# Substitutions in an antibody Fv against a Pseudomonas ABM domain protein

A tyrosine projects from a helix of this ABM domain-containing protein from Pseudomonas. Around it lie hydrophobic side chains, charged residues and a neighboring strand, which together form the site for an antibody Fv. Every structure here is a model, and each gain, loss or lack of change is estimated by computation rather than measured.

Target sequence: MTIEAVTTVKIRAREVDSKKVEDQLAMGAAVLSRAAGCLNCLYTRRFSRSPEWILSTYWVDRASMAENMSSHQMQDFIRDIYECSLEVDFRCFVADGK

Starting Fv: VH: QVQLKQSGAELMKPGASVKISCKATGYDITEYFMEWVKQRPGHGLEWIGEINAEIFFKNYNEKFKGKATLTADTSSNTAYMQLSSLTSEDSAVYYCARRDRRLFSRDGAEGFGFWGQGTSVTVSS VL: DIQLTQSPASLSASVGETVTITCRASGNKDIAVAWYQQKQGKSPQLLVYNTNNLEDGVPSRFSGSGSGTQYSLKINSLQPEDFGNYYCQHHLRFSATFGGGTKLELK

Structure prediction before any mutation:
């Protein structure tokens, strides 16, 4: 088992929207954890306790990550997280040397 | 020194398809939404749709679903719009534009701060 | 669907005058607008974002304001280069709408 790809979502929100963001992250992480090729999915809050999070999803290969990114479920999650956030930044990373 | 350079004017026949390119320099297209806008003489500006090239996330004006297809090639830093089943109503100037990212801008009025020069598409009979 | 109605559709003014262009949103209350200038044969250029923030490099004689369903672009002391078309825009999260435009002509 090797991690070949990582998806990150960095989120910033108003403090009053923190519960909404965390609810969406919990739901999104649950769905992503069941996706084919997902090795792990978790979210963390910025150390400073400001209303900022990162959701990280670890993939067995690039194909699994790409298939998930185009899925209806992922597109719905993207829309839902944008709805309750001030800033959202999605990034995809692949293993070095590949 | 952000620039968006679009492909040249196109003279097309009805029923054909055309693909317009928008090459970005001075920034990475995966960092911003790319917007597409139609302008017919006398009709002002009309939003077609947008794409986030990092995650292939796309949104279309309902009027243009089935007409326009947005794609991107991150290796060439180029966004594309394909128009299908061309009719005379598709004759217009088409622009690409970059949606700016503003800190604390939740309301969606971030503005399109950089525009391509436009691509004229003329559909003959 | 949110519609933006600009008024006036056409406006004649002299150099040195102050003009105001308005943009009214249908049925919405807490929107934000952007404003663009488009000179004949050129691409649009962003003037104002988020209702009242001036884009870098835009002369301070331009200003935006508004709230609720009414928004305005004000141009103080018109210069020769200010004549052209003006558009308001609302960009909802995953959609955008432009106003119908205002043509500003030299009187």
């Amino acid at each position: 088992m090797t991690i070949e790809a990582v998806t990150t979502v960095k989120i910033r929100a108003r403090e009053v929207d923190s519960k909404k963001v965390e609810d969406q992250l919990a739901m999104g992480a649950a769905v992503l954890s069941r996706a084919a090729g997902c090795l792990n999915c978790l979210y963390t809050r910025r150390f400073s306790r400001s209303p900022e999070w990162i959701l990280s999803t670890y993939w067995v290969d690039r194909a699994s990550m790409a298939e998930n990114m185009s899925s209806h479920q992922m597109q719905d999650f993207i829309r839902d997280i944008y709805e309750c956030s001030l800033e959202v930044d999605f990034r995809c990373f692949v293993a070095d040397g590949k | 020194q952000v620039q968006l350079k679009q492909s040249g004017a196109e003279l097309m026949k009805p029923g054909a398809s055309v693909k317009i390119s928008c090459k970005a320099t001075g920034y990475d297209i995966t960092e911003y939404f790319m917007e597409w806008v139609k302008q017919r003489p006398g009709h002002g500006l009309e939003w077609i749709g947008e794409i986030n090239a990092e995650i292939f996330f796309k949104n279309y004006n309902e009027k243009f679903k089935g007409k326009a297809t947005l794609t991107a090639d991150t290796s060439s830093n180029t966004a594309y719009m394909q128009l299908s089943s061309l009719t005379s109503e598709d004759s217009a100037v088409y622009y690409c534009a970059r949606r700016d990212r503003r800190l604390f801008s939740r309301d969606g009025a971030e503005g399109f701060g950089f525009w391509g020069q436009g691509t004229s598409v003329t559909v003959s009979s | 669907d949110i519609q933006l109605t600009q008024s006036p559709a056409s406006l004649s003014a002299s150099v040195g005058e102050t003009v105001t262009i308005t943009c009214r949103a249908s049925g919405n209350k807490d929107i934000a607008v952007a404003w663009y200038q488009q000179k004949q044969g050129k691409s649009p250029q962003l003037l104002v974002y988020n209702t009242n923030n001036l884009e870098d490099g835009v002369p301070s004689r331009f200003s935006g304001s508004g709230s609720g369903t009414q928004y305005s672009l004000k141009i103080n002391s018109l210069q020769p280069e200010d004549f052209g078309n003006y558009y308001c825009q609302h960009h909802l999260r995953f959609s955008a709408t432009f106003g119908g435009g205002t043509k500003l002509e030299l009187k």

Antibody residues are marked heavy or light and numbered sequentially along each chain; unmarked residues belong to the target. Initially, CDR-H2 covers Met69, Ile78 and Phe90, CDR-H3 reaches Glu87, and CDR-L3 meets the tyrosine, Tyr82. Each step modifies the parent, the best design so far.

## Step 1: light arginine 93 to glutamine

The substitution is computed to be neutral, and the parent stays. In CDR-L3, light Arg93 packs against Tyr82 and Glu83, hydrogen-bonds to the former's backbone and forms a salt bridge with the latter. Glutamine keeps no lasting contact, which suggests these interactions contribute little overall.

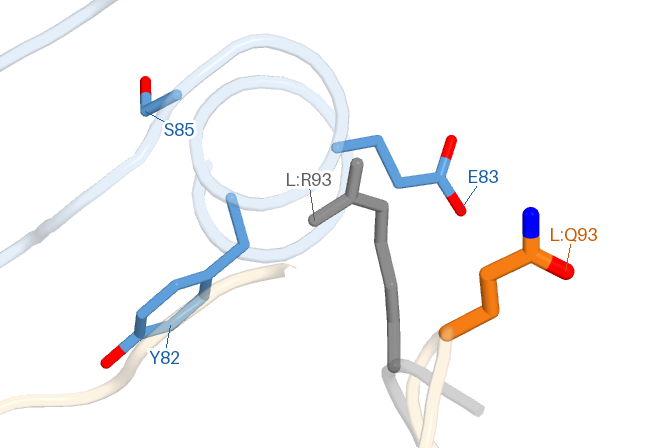
Light arginine 93 to glutamine near Tyr82, Glu83 and Ser85, with the old side chain gray, the new one orange and the target blue. These views use one predicted model apiece and draw its polar contacts as dashes; the text goes by what most predictions agree on, which may be fewer bonds.

## Step 2: heavy phenylalanine 56 to tryptophan, heavy phenylalanine 104 to tyrosine, light phenylalanine 94 to leucine

This combination is a predicted gain and becomes the parent. Heavy Phe104 in CDR-H3 only grazes Leu86, whereas the tyrosine packs against Tyr82. Light Leu94 retains contact with Arg79 and Tyr82 and adds Glu83, while heavy Trp56, like its predecessor, just brushes Gln75. Closer enclosure of Tyr82 may help, though no substitution is tested alone.

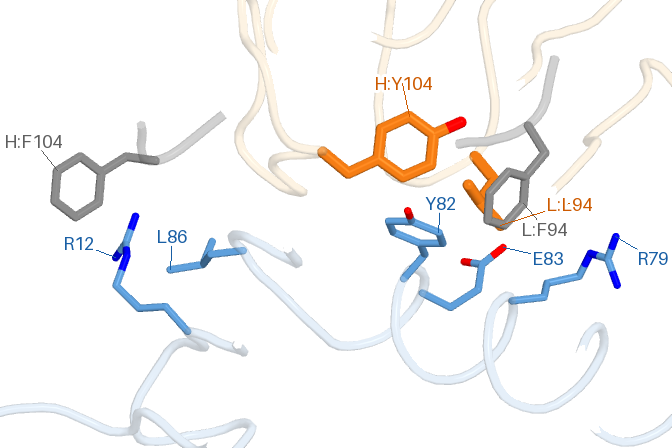
Light phenylalanine 94 to leucine and heavy phenylalanine 104 to tyrosine, with Arg79, Tyr82, Glu83 and Leu86.

## Step 3: heavy isoleucine 55 to tyrosine, heavy asparagine 59 to aspartate, light leucine 94 to glutamate

A large predicted loss leaves the parent in place. The variant has no reliable pose, so only the old contacts offer clues. Heavy Ile55 nestles among Met69, Ile78 and Phe90, where tyrosine may be too bulky. Light Glu94 would bring a negative charge beside Glu83.

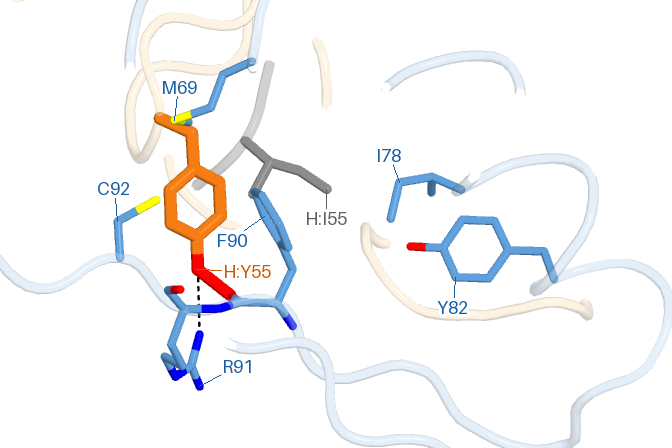
Heavy isoleucine 55 to tyrosine, with Met69, Ile78 and Phe90.

## Step 4: heavy phenylalanine 57 to histidine, heavy aspartate 107 to tyrosine, light leucine 94 to phenylalanine

The variant falls far behind in the prediction, without a trustworthy placement, and is discarded. Heavy Phe57 lies across Ile78, Arg79 and Tyr82, a surface that a smaller, more polar histidine may cover poorly. The other substitutions also alter packing positions, so the cause is uncertain.

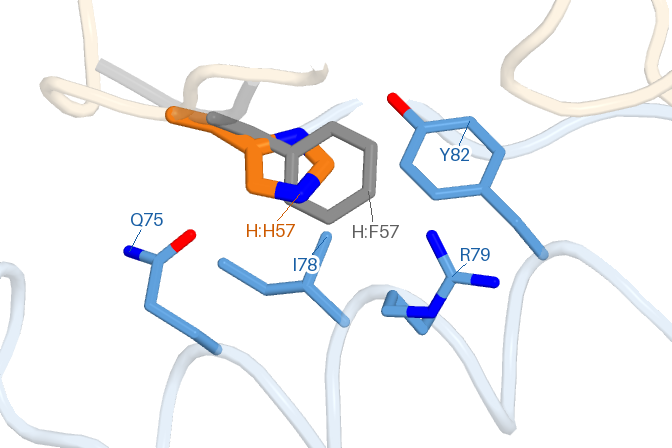
Heavy phenylalanine 57 to histidine, with Ile78, Arg79 and Tyr82.

## Step 5: heavy glutamate 54 to leucine, heavy arginine 106 to tyrosine, light leucine 94 to lysine

These substitutions are predicted to destabilize the complex greatly and are dropped. No dependable model emerges. Leucine's side chain cannot reproduce the hydrogen bond from heavy Glu54 to the Cys92 backbone, tyrosine cannot form heavy Arg106's salt bridge with Asp17, and light Lys94 would add positive charge near Arg79.

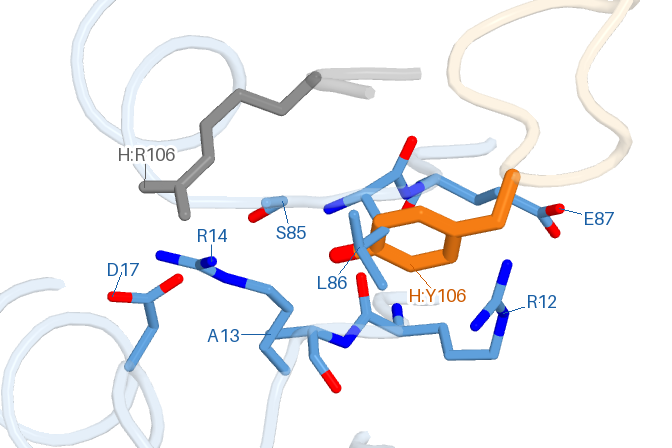
Heavy arginine 106 to tyrosine, with Arg14, Asp17 and Leu86.

## Step 6: heavy arginine 101 to threonine, heavy leucine 103 to tyrosine, light arginine 93 to leucine

The set is computed to be strongly unfavorable, and the parent stands. The Fv docks differently: heavy residue 103 moves from Glu87 and Asp89 to Arg91, light residue 93 trades Glu83 for Ile78 and Tyr82, and heavy residue 101 loses its faint contact with Glu87. Removing both arginines may weaken the match to this acidic region.

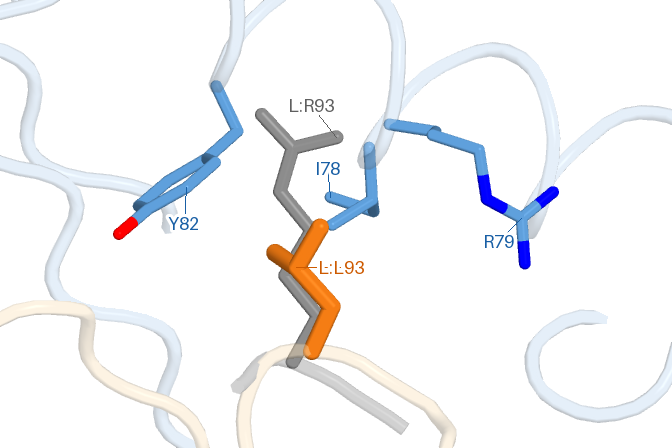
Light arginine 93 to leucine, with Ile78, Arg79 and Tyr82.

## Step 7: heavy phenylalanine 33 to tryptophan

This substitution gives a large predicted loss and is not kept. Both rings pack on Tyr82 from CDR-H1, but with tryptophan the pose shifts. Heavy Asn52 and heavy Phe57 lose hold of Tyr82, and heavy Glu31 loses its salt bridge with Arg91. In this parent, the larger ring seems to displace its neighbors.

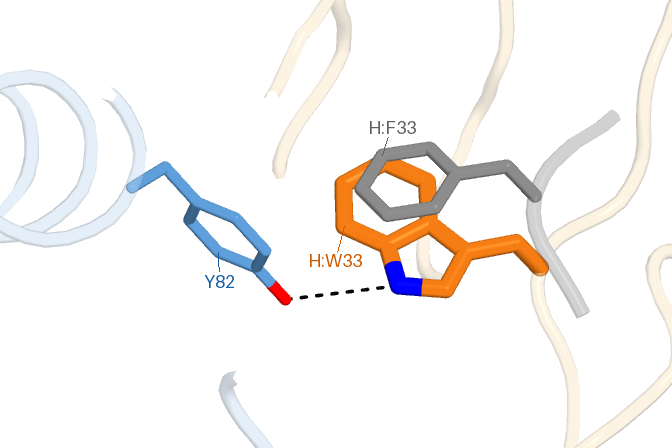
Heavy phenylalanine 33 to tryptophan beside Tyr82.

## Step 8: heavy asparagine 52 to leucine, heavy arginine 106 to glutamate, light aspartate 30 to asparagine

The prediction is essentially unchanged, so the parent remains. Heavy Arg106 pairs with Asp17 but sits near the like charges of Arg14 and Lys20; glutamate pairs with Arg14 instead. Any benefit may be offset as heavy Leu52 gives up the hydrogen bond to Tyr82 and heavy Arg102 parts from Asp89. Light residue 30 stays off the interface.

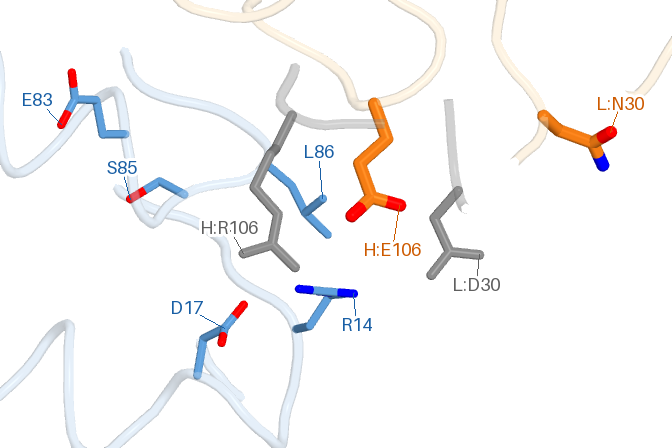
Heavy arginine 106 to glutamate and light aspartate 30 to asparagine, with Arg14, Asp17 and Leu86.

## Step 9: heavy glutamate 31 to aspartate, heavy arginine 106 to glutamate, heavy glycine 108 to serine

The variant comes out level in the prediction and is set aside. Heavy Asp31 preserves the salt bridge to Arg91, and heavy Ser108 makes no lasting contact. Here heavy Glu106 merely skims Arg12 and Leu86, so reversing the charge does not guarantee a pairing with Arg14.

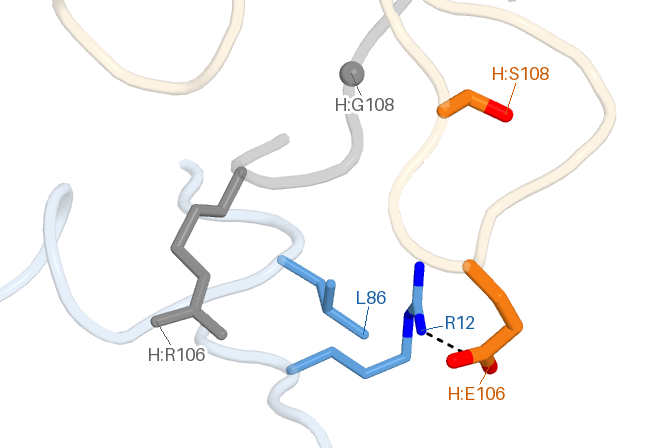
Heavy arginine 106 to glutamate and heavy glycine 108 to serine, with Arg12 and Leu86.

## Step 10: heavy glutamate 54 to proline, heavy phenylalanine 57 to methionine, heavy aspartate 107 to glycine

The computed effect is highly unfavorable, with no credible pose, and the parent is retained. Proline removes the side chain that bonds to Cys92 and may distort CDR-H2. Methionine lacks the flat ring that covers the helix, and glycine has no side chain to offer Leu86.

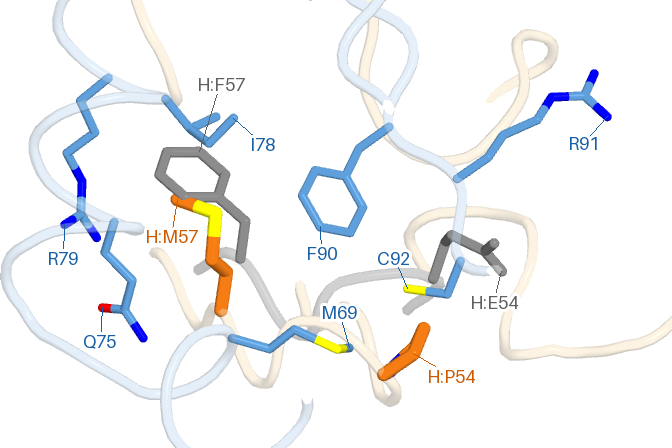
Heavy phenylalanine 57 to methionine and heavy glutamate 54 to proline, with Ile78, Arg79, Arg91 and Cys92.

## Step 11: heavy asparagine 59 to aspartate, heavy leucine 103 to phenylalanine, heavy aspartate 107 to isoleucine

This design comes out behind in the prediction and is not adopted. Heavy Asp59 gains a salt bridge with Arg79, while heavy Phe103 and heavy Ile107 keep their predecessors' partners. However, the salt bridges to Asp89 and Asp17 vanish, as does heavy Asn52's hydrogen bond to Tyr82. These losses may outweigh the new pairing.

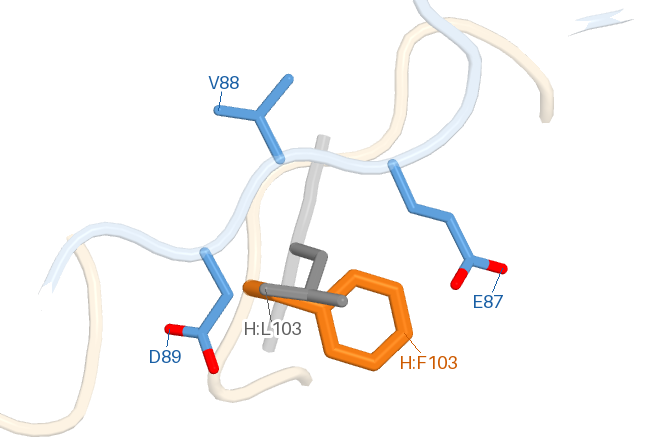
Heavy leucine 103 to phenylalanine, with Glu87, Val88 and Asp89.

## Step 12: heavy leucine 103 to isoleucine, heavy arginine 106 to glutamate, heavy aspartate 107 to tyrosine

Together these are predicted to stabilize the complex, giving a new parent. Heavy Glu106 pairs with Arg14 while keeping the backbone hydrogen bond to Leu86, and heavy Tyr104 gains a backbone bond to Val88. Heavy Ile103 packs on Asp89, and heavy Tyr107 leaves Leu86 to graze Arg14. Since the glutamate appears in neutral variants too, the gain probably depends on how the whole loop meets the strand.

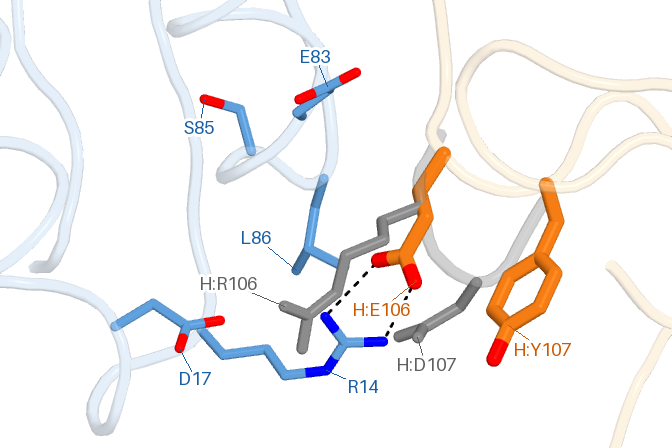
Heavy arginine 106 to glutamate and heavy aspartate 107 to tyrosine, with Arg14, Asp17 and Leu86.

## Step 13: heavy phenylalanine 57 to aspartate, heavy lysine 58 to aspartate, heavy arginine 102 to tyrosine

The predicted loss is large, so the parent holds. The Fv adopts another pose, in which heavy Asp57 pairs with Lys19 and heavy Asp58 lies at its fringe. Their predecessors' contacts with the helix are gone, and heavy residue 102 no longer packs on Arg91. A salt bridge elsewhere appears a poor exchange for that packing.

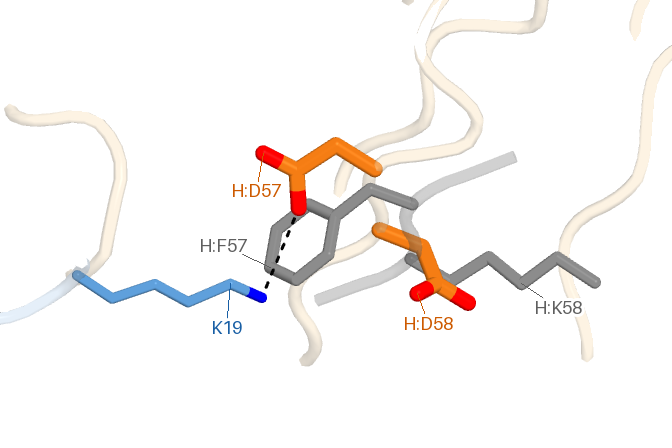
Heavy phenylalanine 57 to aspartate and heavy lysine 58 to aspartate, with Lys19.

## Step 14: heavy phenylalanine 33 to tryptophan, light histidine 91 to arginine, light serine 95 to threonine

The combination is computed to be favorable and is carried forward. Heavy Trp33 packs on Tyr82, whose backbone gains a hydrogen bond from heavy Tyr104, although heavy Asn52 again loses its bond. Neither light substitution makes steady target contact. The contrast with step 7 may reflect these companions or the altered CDR-H3; the contacts do not settle it.

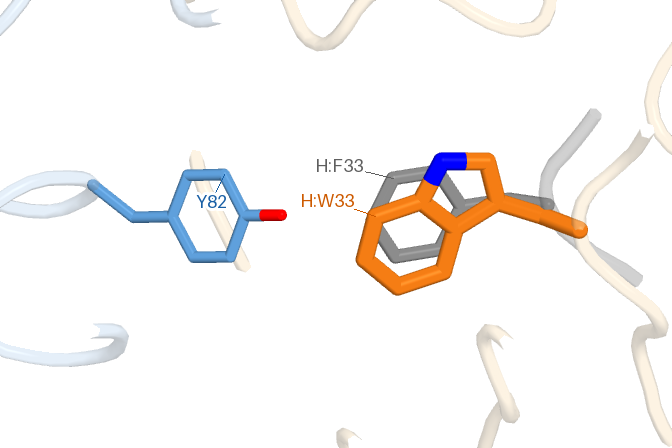
Heavy phenylalanine 33 to tryptophan, with Tyr82.

## Step 15: heavy isoleucine 55 to leucine, heavy tyrosine 104 to asparagine, light arginine 93 to tyrosine

The variant is predicted to be much less stable as a complex, cannot be placed with confidence and is discarded. Asparagine lacks the ring that heavy Tyr104 lays against Tyr82 and Val88. Leucine's different branching may also fit the hydrophobic patch poorly, and light Tyr93 adds bulk near Glu83.

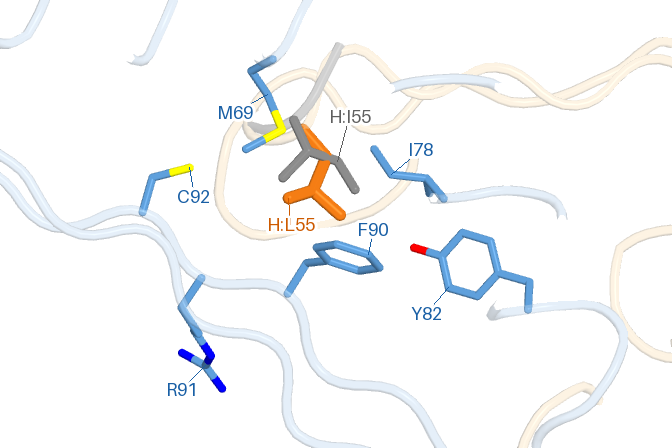
Heavy isoleucine 55 to leucine, with Met69, Ile78 and Phe90.

## Step 16: heavy asparagine 52 to phenylalanine

This single substitution comes out ahead in the prediction and becomes the parent. Having lost its hydrogen bond, heavy Asn52 only brushes Tyr82; phenylalanine lightly touches both Tyr82 and Phe90. It may fill space between these rings, though such faint contacts explain little.

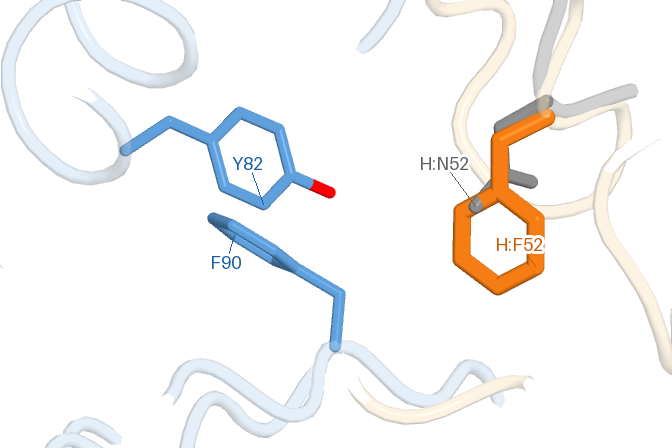
Heavy asparagine 52 to phenylalanine, with Tyr82 and Phe90.

## Step 17: heavy isoleucine 55 to valine, heavy arginine 101 to lysine, heavy arginine 102 to tyrosine

A steep predicted loss, with no reliable pose, leaves the parent unchanged. Heavy Arg102 pairs with Asp89 and bonds to the Phe90 backbone, a combination tyrosine cannot supply. Lysine keeps the charge facing Glu87 but changes its geometry, and valine may underfill the space by Ile78 and Phe90.

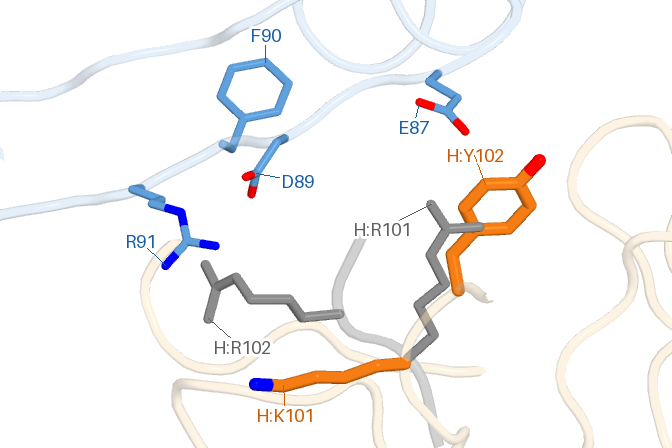
Heavy arginine 102 to tyrosine and heavy arginine 101 to lysine, with Glu87, Asp89, Phe90 and Arg91.

## Step 18: heavy glutamate 54 to glutamine, heavy glutamate 106 to phenylalanine, light leucine 94 to glycine

These substitutions are computed to be very unfavorable and are not kept. Heavy Gln54 preserves the contacts with Arg91 and Cys92. Heavy Phe106 still holds Leu86 but forfeits the Arg14 salt bridge, and light Gly94 abandons Tyr82 and Glu83. Heavy Arg101 also loses Glu87, so the damage is probably distributed.

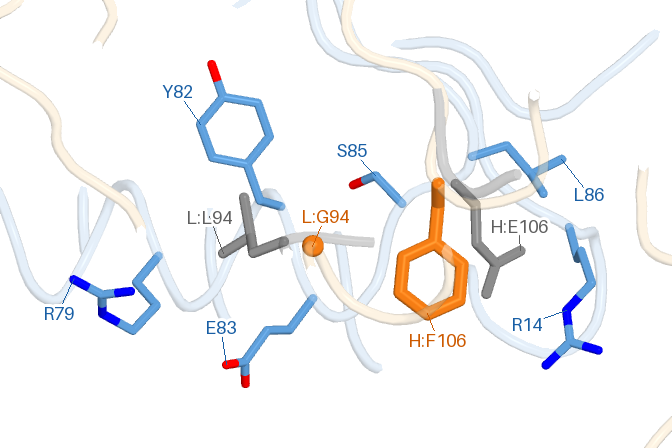
Heavy glutamate 106 to phenylalanine and light leucine 94 to glycine, with Arg14, Tyr82, Glu83 and Leu86.

## The resulting design

The best design combines steps 2, 12, 14 and 16. It comes out far ahead of the starting Fv in the prediction, with a confidently modelled interface.

Final Fv: VH: QVQLKQSGAELMKPGASVKISCKATGYDITEYWMEWVKQRPGHGLEWIGEIFAEIWFKNYNEKFKGKATLTADTSSNTAYMQLSSLTSEDSAVYYCARRDRRIYSEYGAEGFGFWGQGTSVTVSS VL: DIQLTQSPASLSASVGETVTITCRASGNKDIAVAWYQQKQGKSPQLLVYNTNNLEDGVPSRFSGSGSGTQYSLKINSLQPEDFGNYYCQHRLRLTATFGGGTKLELK

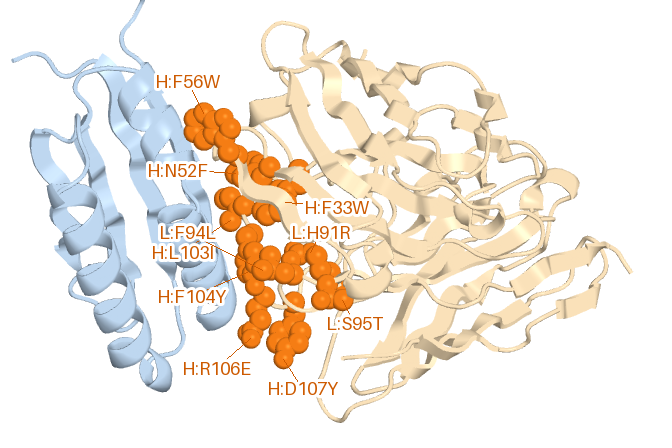
The final complex, with the target pale blue, the Fv pale orange and side chains that differ from the start as orange spheres.

## What the predictions favor

On the helical face, the predictions favor surrounding Tyr82 with aromatic side chains at heavy 33, 57 and 104 and leucine at light 94, with heavy Phe52 nearby. Heavy Ile55 suits Ile78 and Phe90, while heavy Trp56 covers Ala66, Met69 and Ser70. Tryptophan at heavy 33 is favored only in the right surroundings.

Along the strand and adjoining loop, they favor matched charges: heavy Arg101 with Glu87, heavy Arg102 with Asp89 and heavy Glu106 with Arg14. CDR-H3 backbone bonds to Leu86 and Val88, and a polar side chain at heavy 54 reaching the Cys92 backbone, complete the fit.

The predictions argue against replacing heavy Ile55, Phe57 or Arg102, and against charge or glycine at light 94, although all that evidence comes from combined substitutions. They give little reason to pursue an extra salt bridge at the expense of existing packing.